The binder covers a patch of helices and loops on its target, a DUF2007 domain-containing protein from an unclassified Massilia. This surface mixes acidic side chains with hydrophobic ones, and several glycines leave a stretch of helix backbone open to approach. The sequence shown may be just one domain of the protein.

Target sequence: MTFLTSQQAYLAMFAFLEEEFKLTGSDEIGSLLGGMSLLANGDPVDLAVIEQWNLAVQVALTGEVDANFRILSADSEPSK

The starting design is a 77-residue minibinder: SMVQLRRLLYHMKSLRRRLEERATTMAEAKAYERRFERSKGVAEELMREMGVTSEEHEEIVADFAIAVKRKKAEVGN

Folding the sequences together gives this model.
């Protein structure tokens, strides 16, 4: 089991989306990467994105994230 | 780099759309405005470092100014 800090997990998500952006050219993925960007000194481009990330980490720690595929499920809802 | 600038411009456009679609209070509108202004400042600094200008950046800034003014008028009543 790989153990990551919250910061390492953030960077892993960035790297994952970076590869997806290269493959698709999606404006929506580009937007996510832009908002997730950090300045050279580590400060965020958009603090609200960091706050959203920290909340997502808390949801994950409580075990409330359900990513399981359900055969009877319809489509996923669009992100906000 | 140009990749970084492009990503930042995408984010700024997304903030305008979210302001228009999701802000329902003055506090929310001002929060989107602050987020946009910070992103704009970063983009301008990056452009200065690269020695470039961007018509797309100018258009995005102008579009946001219109959107935030309209939103504030809508939620301020």

Two binder helices face the target. The first presents Arg7, Tyr10 and His11, and the second presents Arg35, Arg38 and Val42. All structures and binding effects here are computed, not measured. Each step makes one swap in the binder and is compared with the reference, meaning the best design so far.

What does Arg38Asp do to the interface? From the binder's second helix, Arg38 hydrogen-bonds to the backbone of target Pro44 and Val45 and rests against Val45. The swap is predicted to impair binding, so the starting design remains the reference. The variant cannot be placed on the target with confidence, which leaves its contacts unknown. A likely reason is that arginine can donate hydrogen bonds to backbone carbonyls, while the short, negative aspartate cannot.

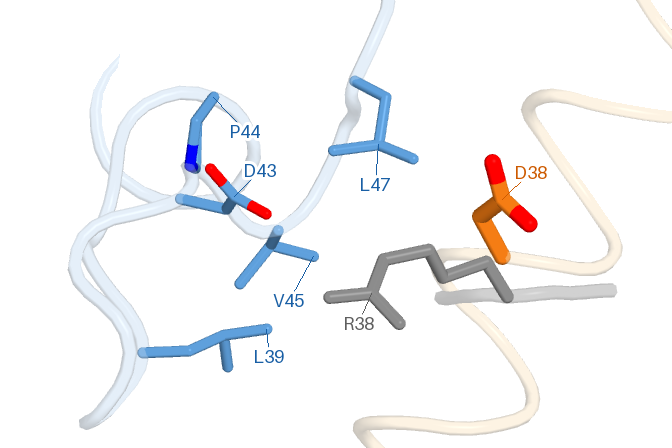
Arg38Asp near target Pro44 and Val45, with the old side chain in gray, the new one in orange and target residues in blue. Dashes in these pictures mark polar contacts in a single prediction; the text follows the consensus of the predictions, so the two can differ.

How does Arg7Lys fare? Arg7, on the binder's first helix, forms a salt bridge with target Glu18 and lies against Glu18 and Leu33. The predicted effect is strongly positive, and this variant becomes the reference. Lys7 keeps the salt bridge and touches target Phe21 and Leu33. Elsewhere, binder His11, Arg38 and Val42 gain packing against target Ser31, Leu47 and Val45, respectively. The slimmer lysine may let both helices settle more snugly while preserving the charge pair.

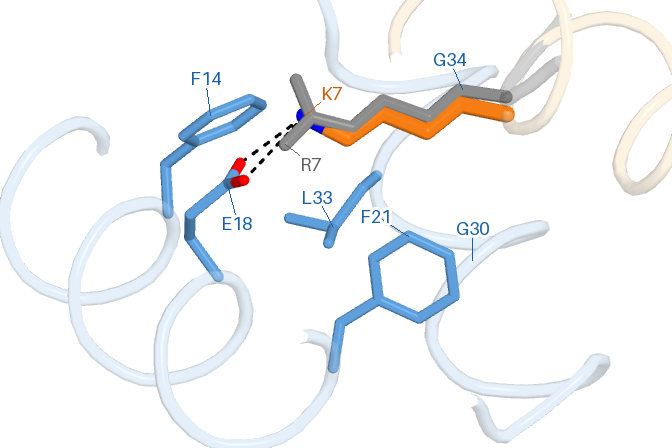
Arg7Lys beside target Glu18, Phe21 and Leu33.

What happens with Leu8Pro? Leu8 sits in the binder's first helix and leans on target Val45. Proline is predicted to weaken binding greatly and is not kept. It only grazes target Gly34. Binder His11 loses its packing against target Ser31 and Asp46, and binder Arg38 shifts from target Leu47 to Val45. Proline lacks the backbone amide hydrogen that a helix uses, so it probably distorts this segment as well as removing a hydrophobic contact.

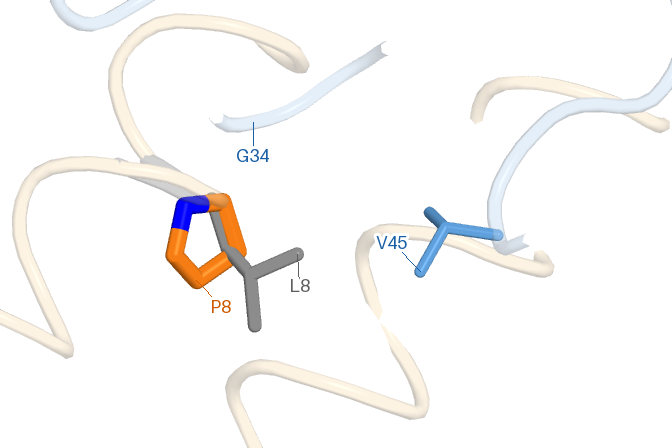
Leu8Pro with target Gly34 and Val45.

And Leu8Tyr, which puts an aromatic ring where leucine meets target Val45? Here too the predicted effect is strongly negative, and Leu8 stays. Tyrosine still reaches Val45, but binder His11 no longer packs against target Asp46, and binder Arg38 again trades target Leu47 for Val45. Since both replacements disturb the same neighbors, leucine's size and shape seem to help seat the surrounding side chains.

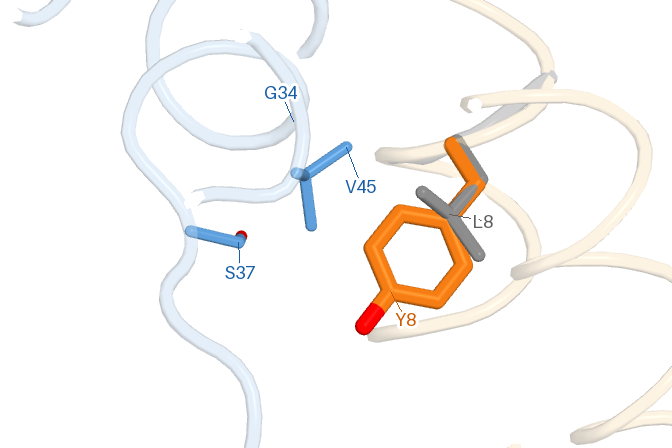
Leu8Tyr near target Gly34, Ser37 and Val45.

What follows from Arg35Tyr? On the binder's second helix, Arg35 makes a salt bridge with target Asp46 and contacts both Asp46 and Ala48. This swap is predicted to impair binding severely, so the reference is unchanged. No reliable arrangement of the complex emerges. Losing the positive charge opposite Asp46 is a plausible cause, and a rigid ring may also fit poorly where a flexible chain lay.

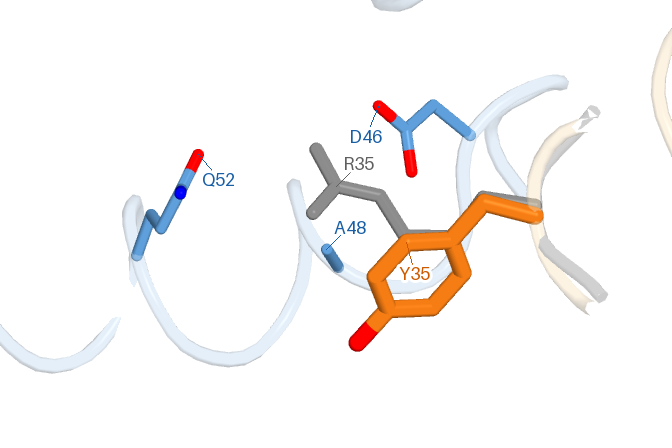
Arg35Tyr alongside target Asp46, Ala48 and Gln52.

How does the design respond to Tyr10Lys? Tyr10, in the binder's first helix, covers target Phe21, Asp27, Gly30 and Ser31 and hydrogen-bonds to Asp27. Predicted binding is about the same, and the swap is not carried forward. Lysine covers the same residues and turns the hydrogen bond into a salt bridge. Its hydrocarbon stem probably stands in for the ring, while the new charge pair may only repay the cost of drawing charged groups away from water.

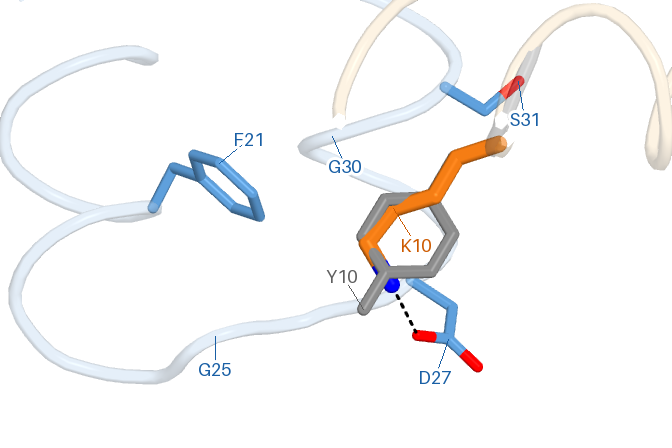
Tyr10Lys with target Phe21, Asp27, Gly30 and Ser31.

What is the effect of Arg22Tyr? Arg22 lies farther along the binder's first helix and has no lasting contact with the target. The predicted effect is neutral, leaving the reference as it is. Tyrosine finds no steady partner either, which suggests that this position lies outside the working interface.

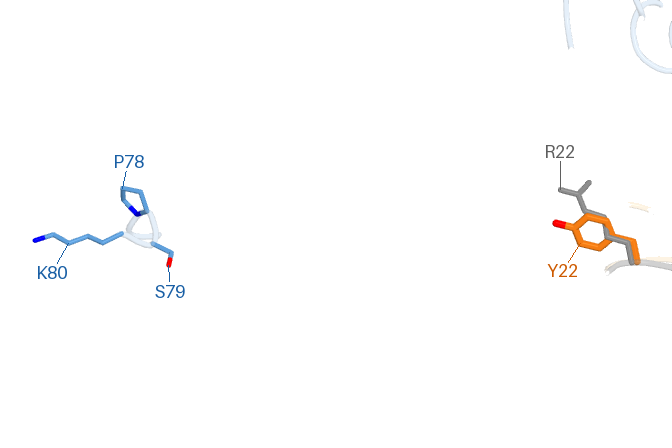
Arg22Tyr and target Pro78, Ser79 and Lys80.

What about Arg22Ala, which trims that same unengaged arginine to a methyl group? Binding is predicted to stay much as it is, and Arg22 is retained. Alanine likewise makes no consistent contact. With a long cation, an aromatic ring and a small side chain all faring alike, the target appears indifferent to this site.

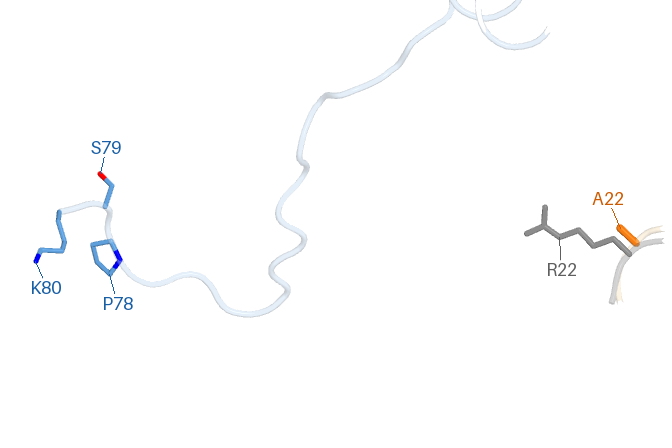
Arg22Ala and target Pro78, Ser79 and Lys80.

What comes of reversing a charge with Glu21Lys? Binder Glu21, also on the first helix, has no stable partner on the target. The prediction shows essentially no change in binding, so the swap is set aside. Lys21 does not engage the target, and a contact between binder Arg6 and target Phe21 drops out at no evident cost. Extra positive charge presumably needs to reach an acidic residue to be useful.

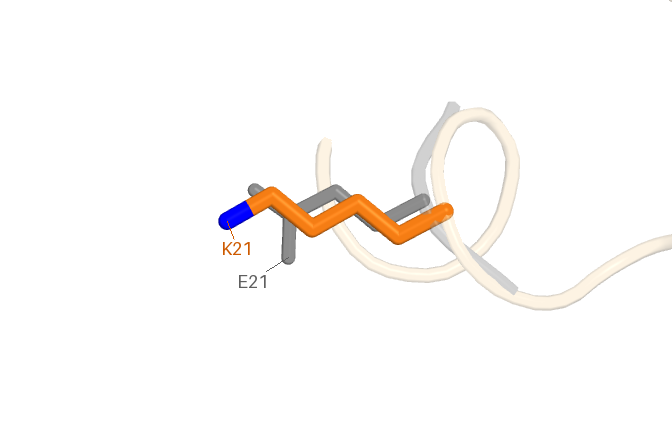
Glu21Lys on the binder, with no target residue close enough to be drawn.

How does Leu15Phe compare with the reference? Leu15, in the binder's first helix, only brushes target Asp46. The two designs are predicted to bind about equally, and leucine stays. Phenylalanine also just skims Asp46, while packing is lost between binder Arg6 and target Phe21 and between binder Arg35 and target Asp46. A larger hydrophobic group probably has little to gain beside a carboxylate.

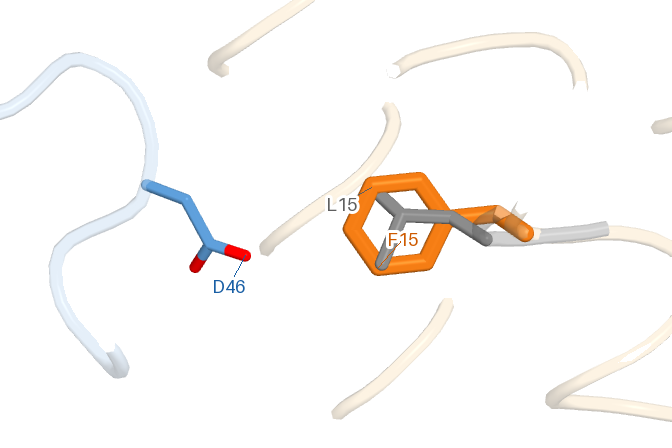
Leu15Phe near target Asp46.

What does Arg35Gln change? It puts a neutral, polar side chain in place of the arginine that pairs with target Asp46 and touches Ala48. The swap is predicted to weaken binding sharply and is dropped. Gln35 still contacts Asp46 and hydrogen-bonds to the backbone of target Val45 and Leu47, while binder Arg18 takes up a salt bridge with Asp46. However, binder His11 loses its hydrogen bonds to target Ser31 and Asp46, and binder Arg6 leaves target Phe21. Taken with the tyrosine result, this suggests that the charge pair is needed at position 35 itself.

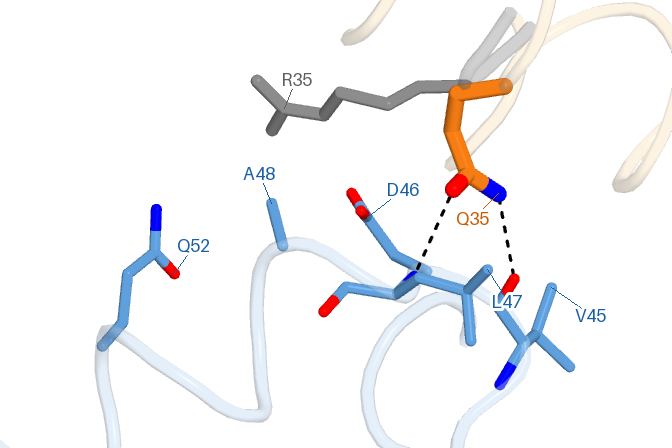
Arg35Gln among target Val45, Asp46, Leu47 and Ala48.

Where does His11Leu lead? From the binder's first helix, His11 lies over target Ser31, Gly34, Gly35 and Asp46, with hydrogen bonds to Asp46 and the Ser31 backbone. The predicted effect is roughly neutral, and the reference keeps histidine. Leucine touches only Gly35, and binder Arg35 loses its packing against target Asp46. The contacts do not explain why so much can be lost at so little cost.

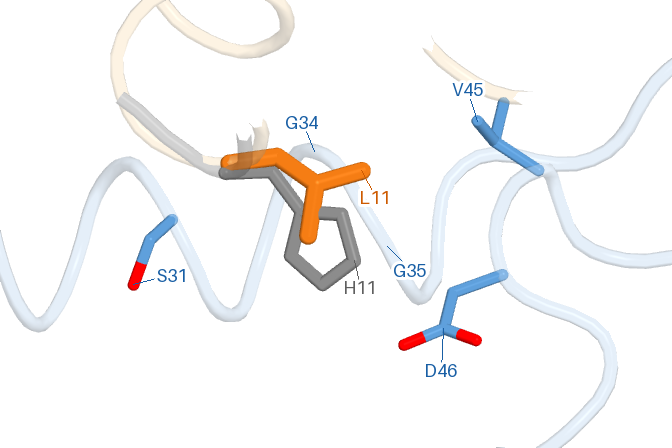
His11Leu facing target Ser31, Gly34, Gly35 and Asp46.

How does Arg38Gln turn out? In the reference, binder Arg38 hydrogen-bonds to the backbone of target Pro44 and Val45 and lies against Leu47. The predicted effect is negative and large, so arginine remains. Glutamine makes only glancing contact with target Leu39 and Val45. Although it can donate hydrogen bonds, it is uncharged and probably too short to hold the loop backbone. Both glutamine and aspartate thus point to a need for arginine's reach and charged tip.

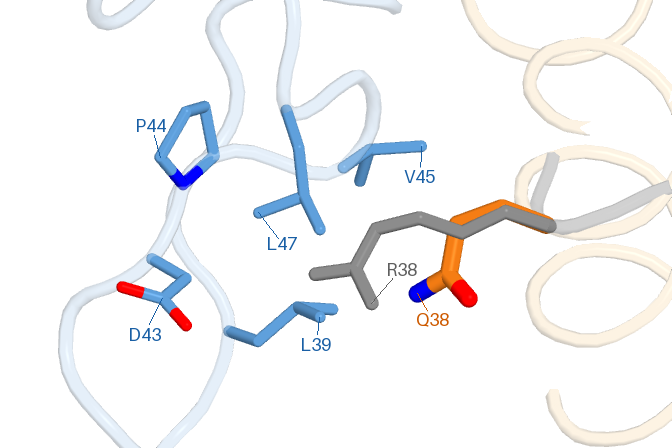
Arg38Gln beside target Leu39, Pro44, Val45 and Leu47.

What happens with Tyr10Leu? This step removes the binder ring that spans target Phe21, Asp27, Gly30 and Ser31, along with the hydroxyl that bonds to Asp27. It is predicted to improve binding, and the variant becomes the reference, carrying both Lys7 and Leu10. Leucine touches the same residues without the hydrogen bond. Meanwhile, binder Arg6 gives up target Phe21 and forms a salt bridge with Asp27. Tyrosine and lysine both bond to Asp27 themselves, so leucine's advantage may lie in filling the patch while leaving that acid free for Arg6.

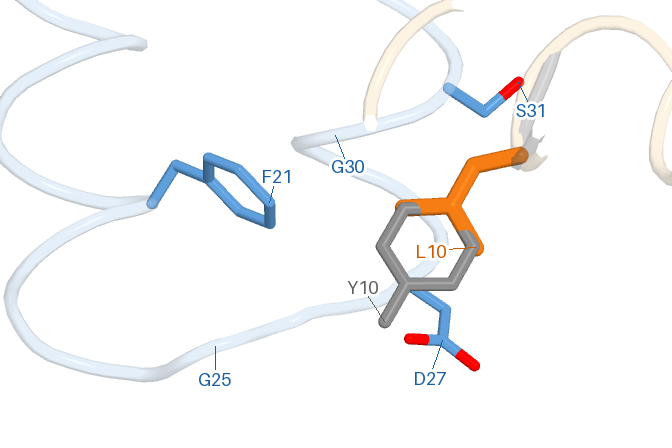
Tyr10Leu with target Phe21, Asp27, Gly30 and Ser31.

What is the result of His11Arg? Binder His11 rests on the target's Gly34 and Gly35 and both touches and hydrogen-bonds to Ser31 and Asp46. Arginine is predicted to weaken binding and is not adopted. It keeps the bond to the Ser31 backbone and most of the packing, and it forms a salt bridge with Asp46, so the contacts alone offer no clear explanation. Since the compact, neutral leucine is tolerated here, a long cation may crowd the site or compete with binder Arg35 for Asp46.

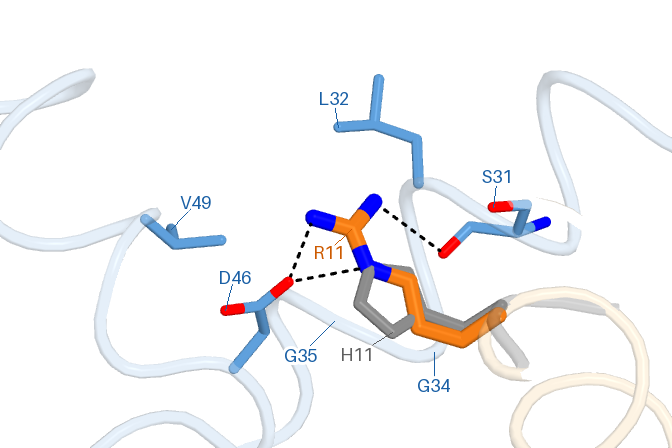
His11Arg facing target Ser31, Gly34, Gly35 and Asp46.

How does Val42Ile fare? Val42, on the binder's second helix, nestles against target Leu39 and Val45. Predicted binding holds about level, and valine stays. Isoleucine meets the same two residues, suggesting that either branched hydrophobic side chain serves and that the added carbon finds little more to cover.

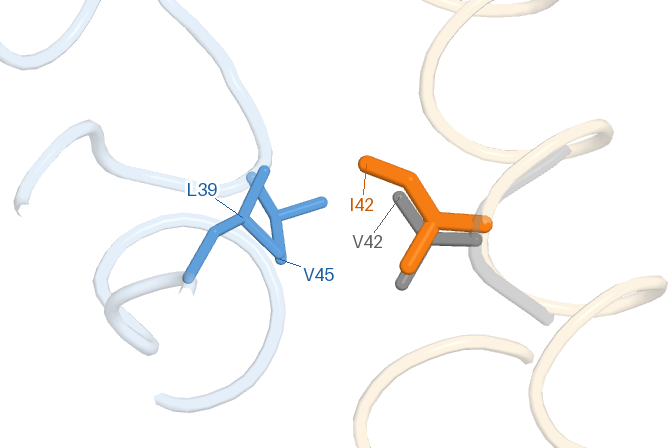
Val42Ile next to target Leu39 and Val45.

The best design overall carries Arg7Lys and Tyr10Leu. Together these swaps are predicted to strengthen binding greatly over the start, and the interface is modelled with confidence.

Final sequence: SMVQLRKLLLHMKSLRRRLEERATTMAEAKAYERRFERSKGVAEELMREMGVTSEEHEEIVADFAIAVKRKKAEVGN

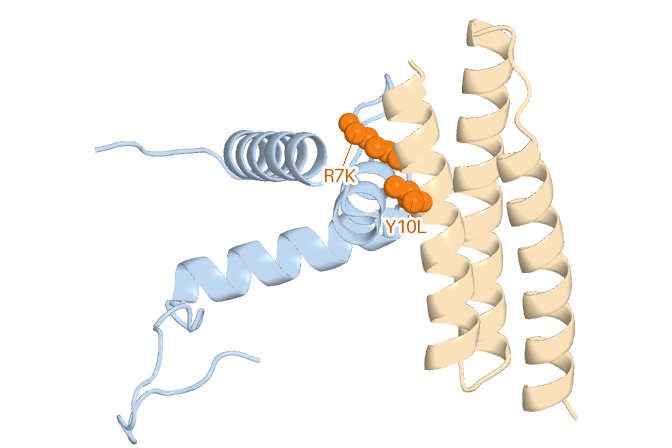
The whole final complex, with the target in pale blue, the binder in pale orange and the side chains changed by Arg7Lys and Tyr10Leu as orange spheres.

Against this target, the predictions favor two arginines on the binder's second helix: Arg35 to pair with target Asp46, and Arg38 to reach the loop backbone at target Pro44 and Val45. Nearby, binder position 42 can use valine or isoleucine to cover target Leu39 and Val45.

On the first helix, they favor lysine at position 7, pairing with target Glu18 while lying against Phe21 and Leu33. Leucine is preferred at position 8, against target Val45, and at position 10, over target Phe21 and Gly30. Position 11 accepts histidine or leucine. In the final model, binder Arg6 and Arg17 also pair with target Asp27 and Glu28, respectively, and binder Ser14 hydrogen-bonds to target Ser31, though no swap tests these contacts directly.

The predictions argue against replacing Arg35 or Arg38, putting proline or tyrosine at position 8, or placing arginine at position 11. The swaps tried at binder positions 15, 21 and 22 offer no gain. Positive charge appears most useful where it has a partner of its own on the target, with moderately sized hydrophobic side chains filling the space between.